Tuning an antibody against NADH-cytochrome b5 reductase 1

The starting design is an antibody Fv, a VH and a VL chain, set against the FAD-binding domain of human NADH-cytochrome b5 reductase 1.

Target: NEKYLLRLLDKTTVSHNTKRFRFALPTAHHTLGLPVGKHIYLSTRIDGSLVIRPYTPVTSDEDQGYVDLVIKVYLKGVHPKFPEGGKMSQYLDSLKVGDVVEFRGPSGLLTYT

Starting design: VH: EVQLVESGGGLVQPGGSLRLSCAASGFTFSSYFMNWVRQAPGKGLEWVGQILTKKLSYTTHYAESVKGRFTISRDDSKNSLYLQMNSLKTEDTAVYYCARPSDDQLDGLGYWGQGTTVTVSS VL: DIVMTQTPLSLSVTPGQPASISCKSSQSLEDLDGIDQLNWVLQKPGQSPQRLIYEADFRDSGVPDRFSGSGSGTDFTLKISRVEAEDVGVYYCMQNLLLLTFGQGTKLEIK

Backbone model:
């Protein structure tokens, strides 16, 4: 597995509980070559613990230079069962444009075009 | 209150076409992903597909069984969801439901219409 | 595609007795936050489906407390502590982690 440090380009509310997080790939000519049904992983430290979670992106071959994550965000204080909300989704929601996130995937994941 | 009303079902021959509509009211339609689900007679529920919001370019996803034959669209100005069905097969015979995610529970198919019946037979 | 497998496909239960339905997914249903994206849906005879349970064990509004969900990852269970006549119908598990997929359904009957 390889690590990729990707920079947040923008985040946008796209439905009542869902946001899109757009991350830059290493160059504008890269695309994500992930086979259908395969995951990439997001990796970060939250409260001193390493958190690694899978995600299956919806980005197509036409999305050159970036990968989009479409994420349901579980905010603190909204869901009575999860009073603290979702750790990873809130971490992503707290990011500023320009912040870097570690992604993990198989070797050769990115395709140069 | 949230209401979803499907229409446009009927009898059609194999190879034919039919267009279903779903009229939505009681919520901000444009803020929700929308889904079609079907149920063949005596069979279980089968997800047909979804359409996302305008900010996601109205991207669609389909079950493999209908890909290439069915097209989901929406008109946010009319609070309407559509299912265009082409090259119909007898196995497409089903009750078709439109469905909306829950709002305060964060996901799932929390609201369903009454369904409209499509019969594909000679 | 995530495959959802229910067992049993049919249950016949004496009123007042418990019922248990199993749902197994082909892969973990935990999302980015570790929240299981697993739902239970009931379709009563002649009616549209209605959701009972979401996020594996959270009851929807108006659902009696005799219904409970449990499990995590790939193995989930719906329990009815005391079956009543109004509980007759077909129960489906449904995942909404990667698109949507239903289990085959479990028909609950009163004997």
């Amino acid at each position: 597995n390889e690590k990729y440090l990707l920079r947040l380009l923008d985040k946008t509310t796209v439905s009542h509980n869902t946001k899109r997080f757009r991350f830059a790939l290493p160059t504008a000519h890269h695309t994500l070559g992930l086979p259908v049904g395969k995951h990439i992983y997001l990796s970060t430290r939250i409260d001193g613990s390493l958190v690694i979670r899978p995600y299956t992106p919806v980005t197509s071959d036409e999305d050159q230079g970036y990968v989009d994550l479409v994420i349901k965000v579980y905010l603190k204080g909204v869901h009575p069962k999860f009073p603290e909300g979702g750790k990873m989704s809130q971490y992503l929601d707290s990011l500023k444009v320009g912040d870097v996130v570690e992604f993990r995937g198989p070797s050769g994941l990115l395709t140069y075009t | 209150e949230v209401q979803l009303v499907e229409s446009g079902g009927g009898l059609v021959q194999p190879g034919g076409s039919l267009r279903l509509s779903c009229a939505a009211s009681g919520f901000t339609f444009s803020s929700y992903f929308m889904n079609w689900v079907r149920q063949a007679p005596g069979k279980g529920l089968e997800w047909v597909g979804q359409i996302l919001t305008k900010k996601l370019s109205y991207t669609t996803h389909y079950a493999e069984s209908v890909k290439g034959r069915f097209t989901i669209s929406r008109d946010d100005s009319k609070n309407s969801l559509y299912l265009q069905m082409n090259s119909l097969k007898t196995e497409d015979t089903a009750v078709y439901y439109c469905a909306r995610p829950s709002d305060d529970q964060l996901d799932g198919l929390g609201y369903w219409g009454q369904g409209t019946t499509v019969t594909v037979s000679s | 595609d995530i495959v959802m497998t229910q067992t049993p496909l049919s249950l016949s239960v004496t009123p007042g007795q418990p019922a248990s339905i199993s749902c197994k997914s082909s892969q973990s249903l935990e999302d980015l936050d570790g929240i299981d994206q697993l739902n239970w849906v009931l379709q009563k005879p002649g009616q549209s489906p209605q959701r009972l349970i979401y996020e594996a064990d959270f009851r929807d509004s108006g659902v009696p407390d005799r219904f409970s969900g449990s499990g995590s990852g790939t193995d989930f269970t719906l329990k009815i502590s005391r079956v009543e006549a109004e509980d007759v119908g077909v129960y489906y598990c449904m995942q909404n982690l990667l698109l949507l997929t239903f289990g085959q359904g479990t028909k609950l009957e009163i004997k």

Numbering runs sequentially along each chain. Binder residues carry a VH or VL label, and unlabeled residues are the target's.

CDR-L1 rests VL Leu32 against the target's Leu42, Ile71 and Met88, while VL Asp33 hydrogen-bonds to the backbone from Lys87 to Ser89. Nearby VL residues meet Tyr74, His79, Lys81 and Phe82. The VH loops cover Val14 to His16, and VH Asp107 forms a salt bridge with Lys72.

All structures and binding effects here are computed, and none has been tested experimentally. Each trial starts from the working design, the best so far.

1. VL Asp31Met + VL Ile35Phe replaces an aspartate whose backbone bonds to Arg53 and an isoleucine lying against Tyr74 and Phe82. The predicted effect: strongly unfavorable for binding. The variant has no reliable placement on the target, so contacts cannot explain the loss, and both replacements are dropped.

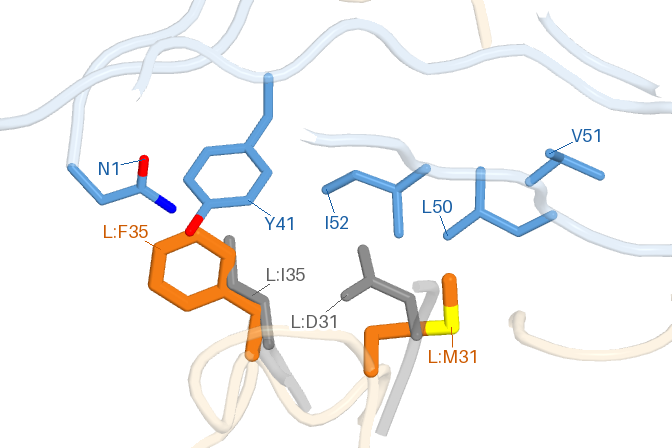
VL Asp31Met + VL Ile35Phe near target Tyr41, Leu50 and Ile52, with the old binder overlaid on the new pose, old side chains gray, new ones orange and target residues blue. Each close-up shows one of several predicted models, with close polar atoms joined by dashes; only those that persist from model to model count as bonds in the text.

2. The binder is changed by VH Thr53Ile + VH Ser102Glu + VL Gln37Glu + VL Leu100Ile. The first three originals hydrogen-bond to Val14, His16 and Tyr74, respectively, and the last has no lasting contact. What follows for predicted binding is essentially no net effect. VL Glu37 keeps the Tyr74 bond, while the VH bonds disappear, perhaps offset by new packing from VH Leu106. Nothing is kept.

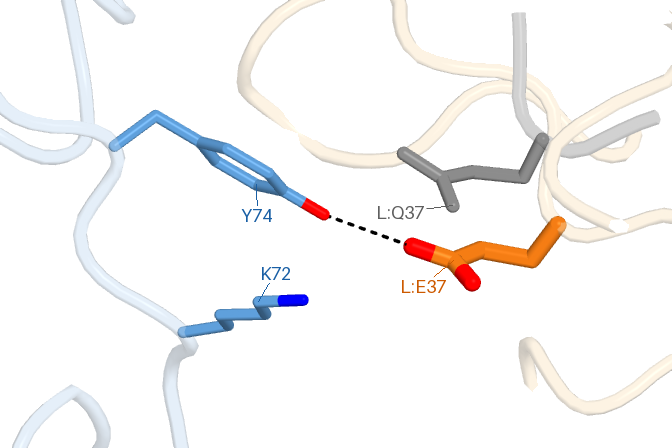
VL Gln37Glu beside target Lys72 and Tyr74.

3. VL Ile35Met + VL Gln37Glu alters the isoleucine against Tyr74 and Phe82 and the glutamine bonded to Tyr74. For binding to the target, the pair is predicted to be beneficial, and it joins the working design. The methionine also reaches His79 and Lys81, the glutamate forms a salt bridge with Lys72, and VL Asp31 gains a bond to Tyr74. Broader packing and charge pairing may both contribute.

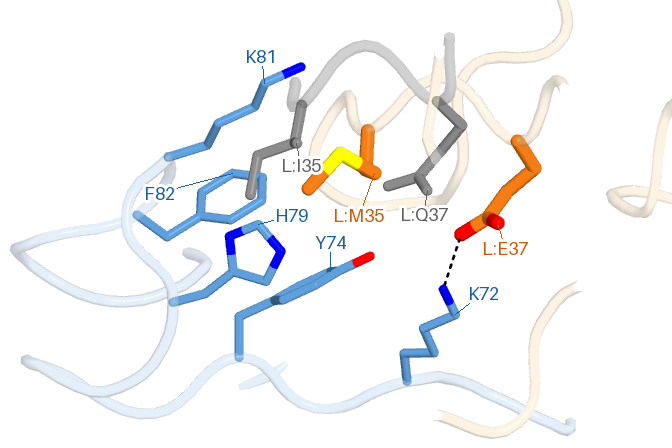
VL Ile35Met + VL Gln37Glu among target Lys72, Tyr74, His79, Lys81 and Phe82.

4. VL Met35Leu + VL Leu98Ile exchanges the methionine spanning Tyr74, His79, Lys81 and Phe82, and a leucine on Thr56. Should the pair be adopted, the target is expected to be held more weakly, so the working design stands. Both new side chains keep the same partners, leaving the decline unexplained.

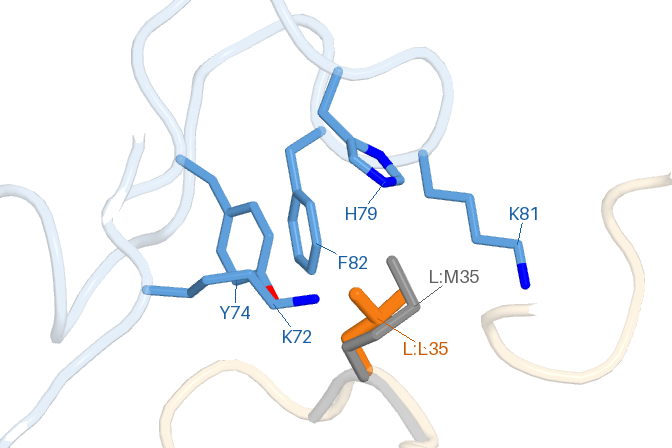
VL Met35Leu with target Tyr74, His79, Lys81 and Phe82.

5. VH Phe33Trp + VH Asp104Gly + VL Met35Leu + VL Leu98Ile repeats that pair and also replaces a phenylalanine on Val14 and an aspartate grazing His16. In this variant, the modelled bond with the target is slightly stronger than in the working design, and all four are kept. VH Trp33 meets Val70, VH Gly104 skims Ser15 to Asn17, and VH Asp103 gains a hydrogen bond to His16. VL Leu35 loses Lys81, and VL Ile98 stays on Thr56. Given trial 4, the VH replacements together appear to supply the gain, perhaps through a larger ring and a more flexible loop.

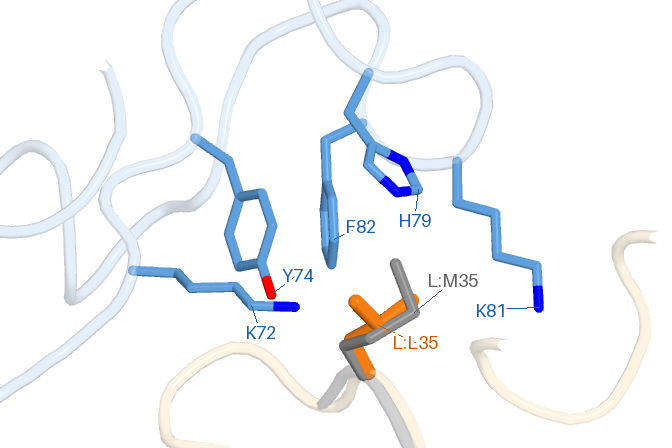
VL Met35Leu beside target Tyr74, His79 and Phe82.

6. VH Thr53Ser + VL Leu100Val shortens two side chains that have no persistent target contact in the working design. The computed effect: about neutral for binding. The serine only brushes Val14 and the valine finds no partner, as might be expected of peripheral positions. Neither is carried forward.

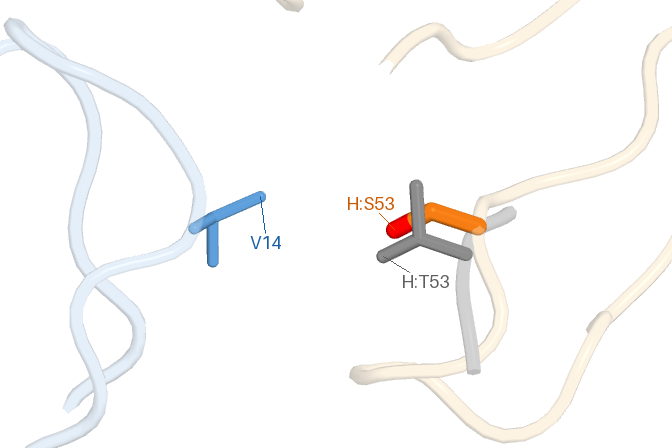
VH Thr53Ser near target Val14.

7. The binder is changed by VH Gln105Met + VL Leu35Glu, at a glutamine lying on Val14 and Ser15 and a leucine among Tyr74, His79 and Phe82. What follows for predicted binding is severe impairment, and the pair is discarded. The methionine keeps the glutamine's partners, while the glutamate loses His79 and forms a salt bridge with Lys81. Stripping water from a charge among aromatic rings may cost more than that bridge returns, though neither replacement is tested alone.

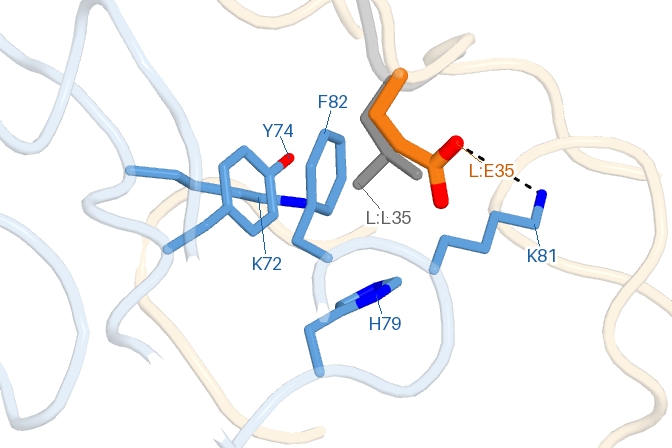
VL Leu35Glu with target Tyr74, His79, Lys81 and Phe82.

8. VL Leu35Ile + VL Ile98Leu restores two starting residues, replacing the leucine on Tyr74, His79 and Phe82 and the isoleucine on Thr56. For binding, this is predicted to be detrimental, and it is not kept. VL Leu98 still meets Thr56, but VL Ile35 misses His79, and VL Asp31 and VL Asp33 lose Tyr74. A side chain that branches close to the backbone may fit this aromatic patch less well.

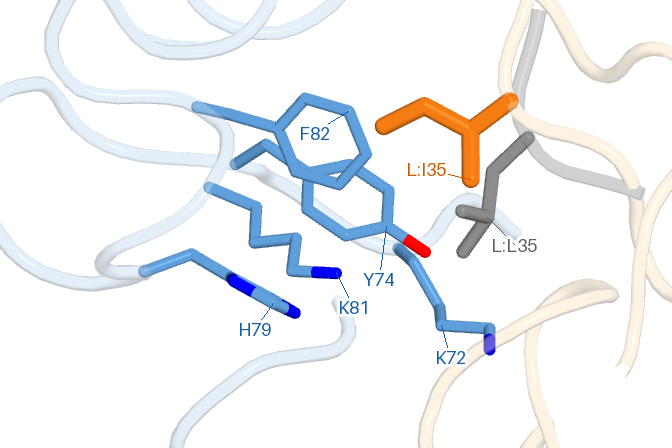
VL Leu35Ile beside target Tyr74, His79 and Phe82.

9. VL Asp33Asn + VL Phe58Tyr changes the aspartate bonded to the backbone of Lys87, Met88 and Ser89, and a ring resting on His79, Pro80 and Lys81. Should these be adopted, the target is expected to be held far more weakly, so both are dropped. The tyrosine keeps the ring's contacts. The asparagine bonds to Ser89 and the Lys72 backbone but gives up the original backbone bonds, which probably depend on a carboxylate accepting hydrogen bonds from successive NH groups.

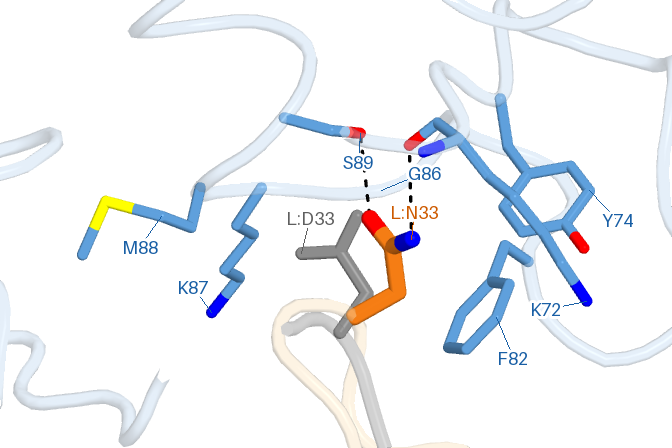
VL Asp33Asn with target Lys72, Lys87, Met88 and Ser89.

10. VH Leu56Tyr + VH Leu106Trp + VL Asp33Gln + VL Phe58Tyr revisits those VL positions and enlarges two leucines, the first on Val14 and Arg20, the second on Thr18 and Val70 to Lys72. In this variant, predicted binding is far weaker than in the working design, which stays. No trustworthy pose emerges, so crowding and loss of the carboxylate are only possible causes.

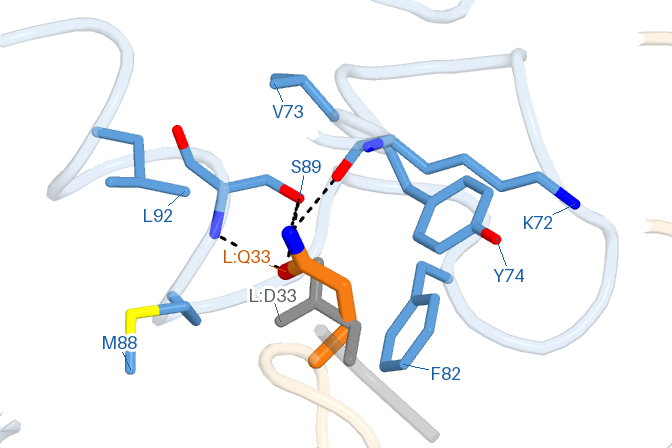
VL Asp33Gln near target Tyr74, Phe82, Met88 and Ser89.

11. VH Lys55Gln + VL Glu30Asp replaces a lysine bonded to the Thr13 backbone and a glutamate that now only grazes Arg53. The predicted effect: strongly unfavorable for binding, so neither is kept. The complex cannot be modelled with confidence, and the modest original contacts do not account for so large a loss.

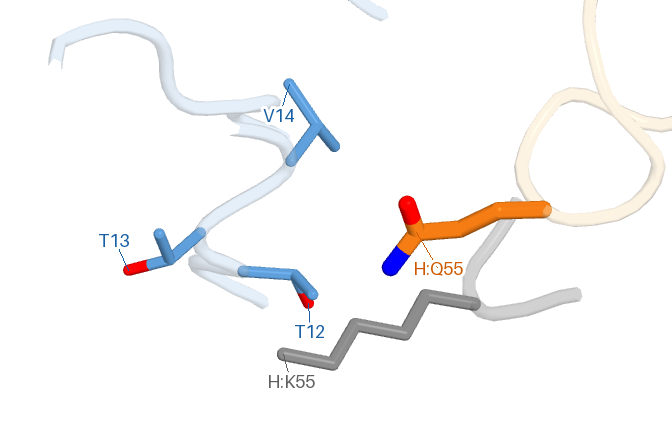
VH Lys55Gln near target Thr12, Thr13 and Val14.

12. The binder is changed by VH Gly110Ala + VL Leu100Val, at two positions without a stable target contact. What follows for predicted binding is slight enhancement, and both enter the working design. Neither new residue engages the target, though VH Asp103 now bonds to His16 through its own backbone. The contacts offer no clear explanation, but an indirect effect on loop shape is possible.

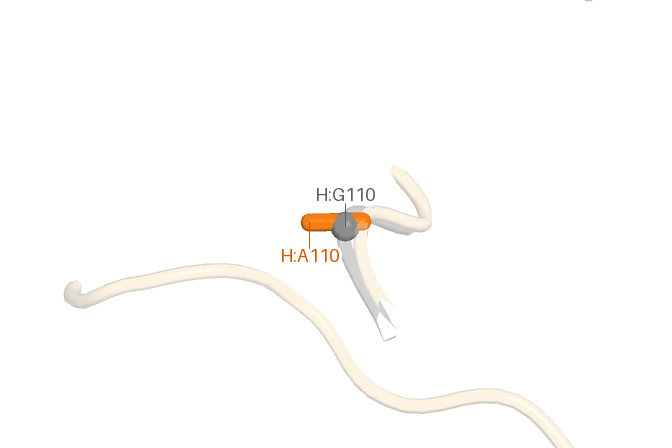
VH Gly110Ala, with no target residue close enough to draw.

13. VL Leu32Tyr + VL Asp33Ser replaces the leucine nestled among Arg53, Tyr55, Ile71 and Met88, and the aspartate holding the Lys87 to Ser89 backbone. For binding, the pair is predicted to be highly detrimental, and it is set aside. The tyrosine gains a bond to the Lys72 backbone but leaves Met88. The serine still bonds to Ser89, yet lacks the aspartate's backbone bonds, plausibly because it is short and uncharged.

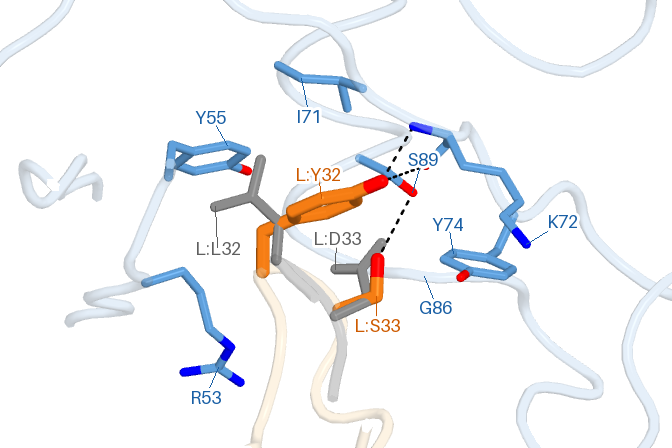
VL Leu32Tyr + VL Asp33Ser among target Arg53, Tyr55, Ile71, Lys72 and Ser89.

14. VH Gln105Leu + VH Leu106Gln swaps the glutamine on Val14 and Ser15 with the leucine against Thr18, Val70, Ile71 and Lys72. Should the swap be adopted, the target is expected to be held more weakly, so it is dropped. VH Leu105 lies on Ser15 and Thr18, while VH Gln106 bonds to the backbone of Val70 and Lys72 but packs only against Val70. Those polar bonds may not repay the lost hydrophobic contact.

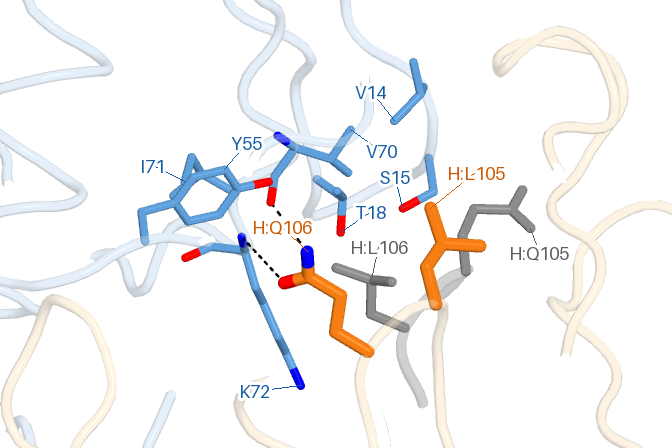
VH Gln105Leu + VH Leu106Gln with target Ser15, Thr18, Val70 and Lys72.

15. VH Trp33Phe + VL Ile98Leu returns the tryptophan on Val14 and Val70 and the isoleucine on Thr56 to their starting identities. In this variant, the modelled bond with the target is about as strong as in the working design, which is retained. The phenylalanine keeps only Val14, while the leucine adds Val58, so small packing changes may cancel.

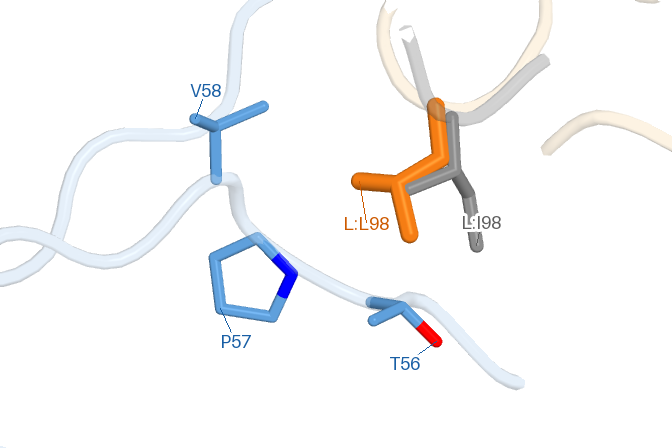
VL Ile98Leu beside target Thr56, Pro57 and Val58.

16. VL Leu32Phe + VL Asp33Leu again changes the leucine by Ile71 and Met88 and the aspartate on the Lys87 to Ser89 backbone. The computed effect: strongly unfavorable for binding, and the pair is discarded. The phenylalanine extends to Leu42 and Leu92, but VL Leu33 merely rests on Lys72 and Tyr74. Extra packing apparently cannot make up for the aspartate's hydrogen bonds.

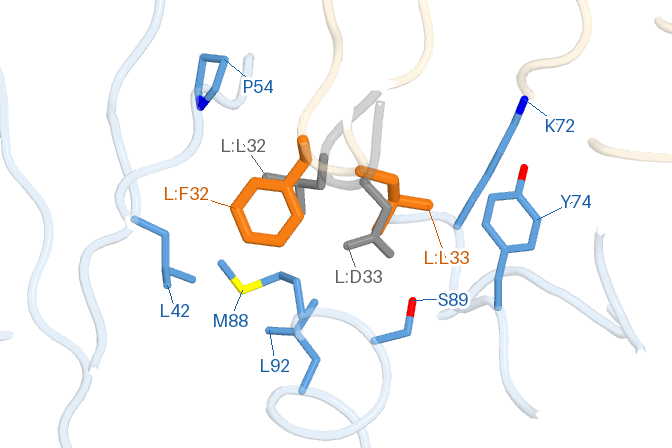
VL Leu32Phe + VL Asp33Leu among target Leu42, Lys72, Tyr74, Met88 and Leu92.

17. The binder is changed by VL Glu30Arg + VL Asp33Leu + VL Ile98Tyr + VL Leu99Ile. In order, the originals graze Arg53, bond to Lys87 through Ser89, touch Thr56 and touch Val58. What follows for predicted binding is severe impairment, and nothing is kept. The arginine brushes Pro54, the tyrosine adds a bond to the Gly37 backbone, and the isoleucine loses Val58. VL Leu33 packs around Ile71 and Met88 without the aspartate's bonds, a likely contributor among several changes.

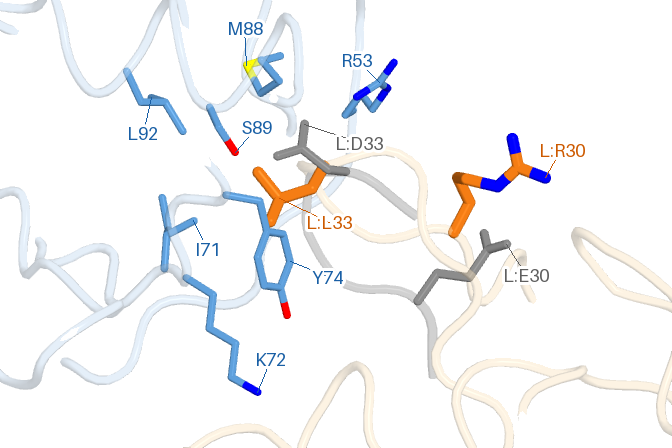
VL Glu30Arg + VL Asp33Leu with target Arg53, Ile71, Tyr74, Met88 and Ser89.

The best design overall comes from trial 12 and is predicted to bind far better than the start, with a confidently modelled interface. It carries VH Phe33Trp + VH Asp104Gly + VH Gly110Ala + VL Ile35Leu + VL Gln37Glu + VL Leu98Ile + VL Leu100Val.

Final design: VH: EVQLVESGGGLVQPGGSLRLSCAASGFTFSSYWMNWVRQAPGKGLEWVGQILTKKLSYTTHYAESVKGRFTISRDDSKNSLYLQMNSLKTEDTAVYYCARPSDGQLDGLAYWGQGTTVTVSS VL: DIVMTQTPLSLSVTPGQPASISCKSSQSLEDLDGLDELNWVLQKPGQSPQRLIYEADFRDSGVPDRFSGSGSGTDFTLKISRVEAEDVGVYYCMQNLILVTFGQGTKLEIK

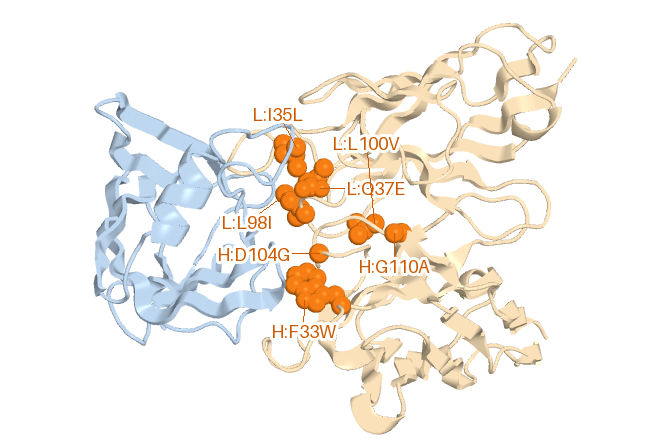
The final complex, with the target pale blue, the binder pale orange and side chains that differ from the start as orange spheres.

Against this target, the predictions favor a binder anchored by CDR-L1, with aspartate at VL 33 facing the Lys87 to Ser89 backbone. Every variant lacking it fares far worse, although each also carries other replacements. Around it, they favor leucine at VL 32 and a nonpolar leucine or methionine at VL 35, against Tyr74 and Phe82.

They also favor acids facing the target's lysines: VL Glu37, VL Glu55 and VH Asp107 at Lys72, and VL Asp57 at Lys81. Hydrophobic packing completes the site, with VH Leu106 on Val70 and Ile71 and an aromatic residue at VH 33 on Val14. VH 53 and VL 100 appear to tolerate modest changes.

The predictions argue against losing the VL 33 aspartate and, more tentatively, against a charge or aromatic ring at VL 35, a polar or very bulky residue at VH 106, and changing VH Lys55 and VL Glu30 together. A new salt bridge or hydrogen bond does not ensure better predicted binding when established contacts are given up for it.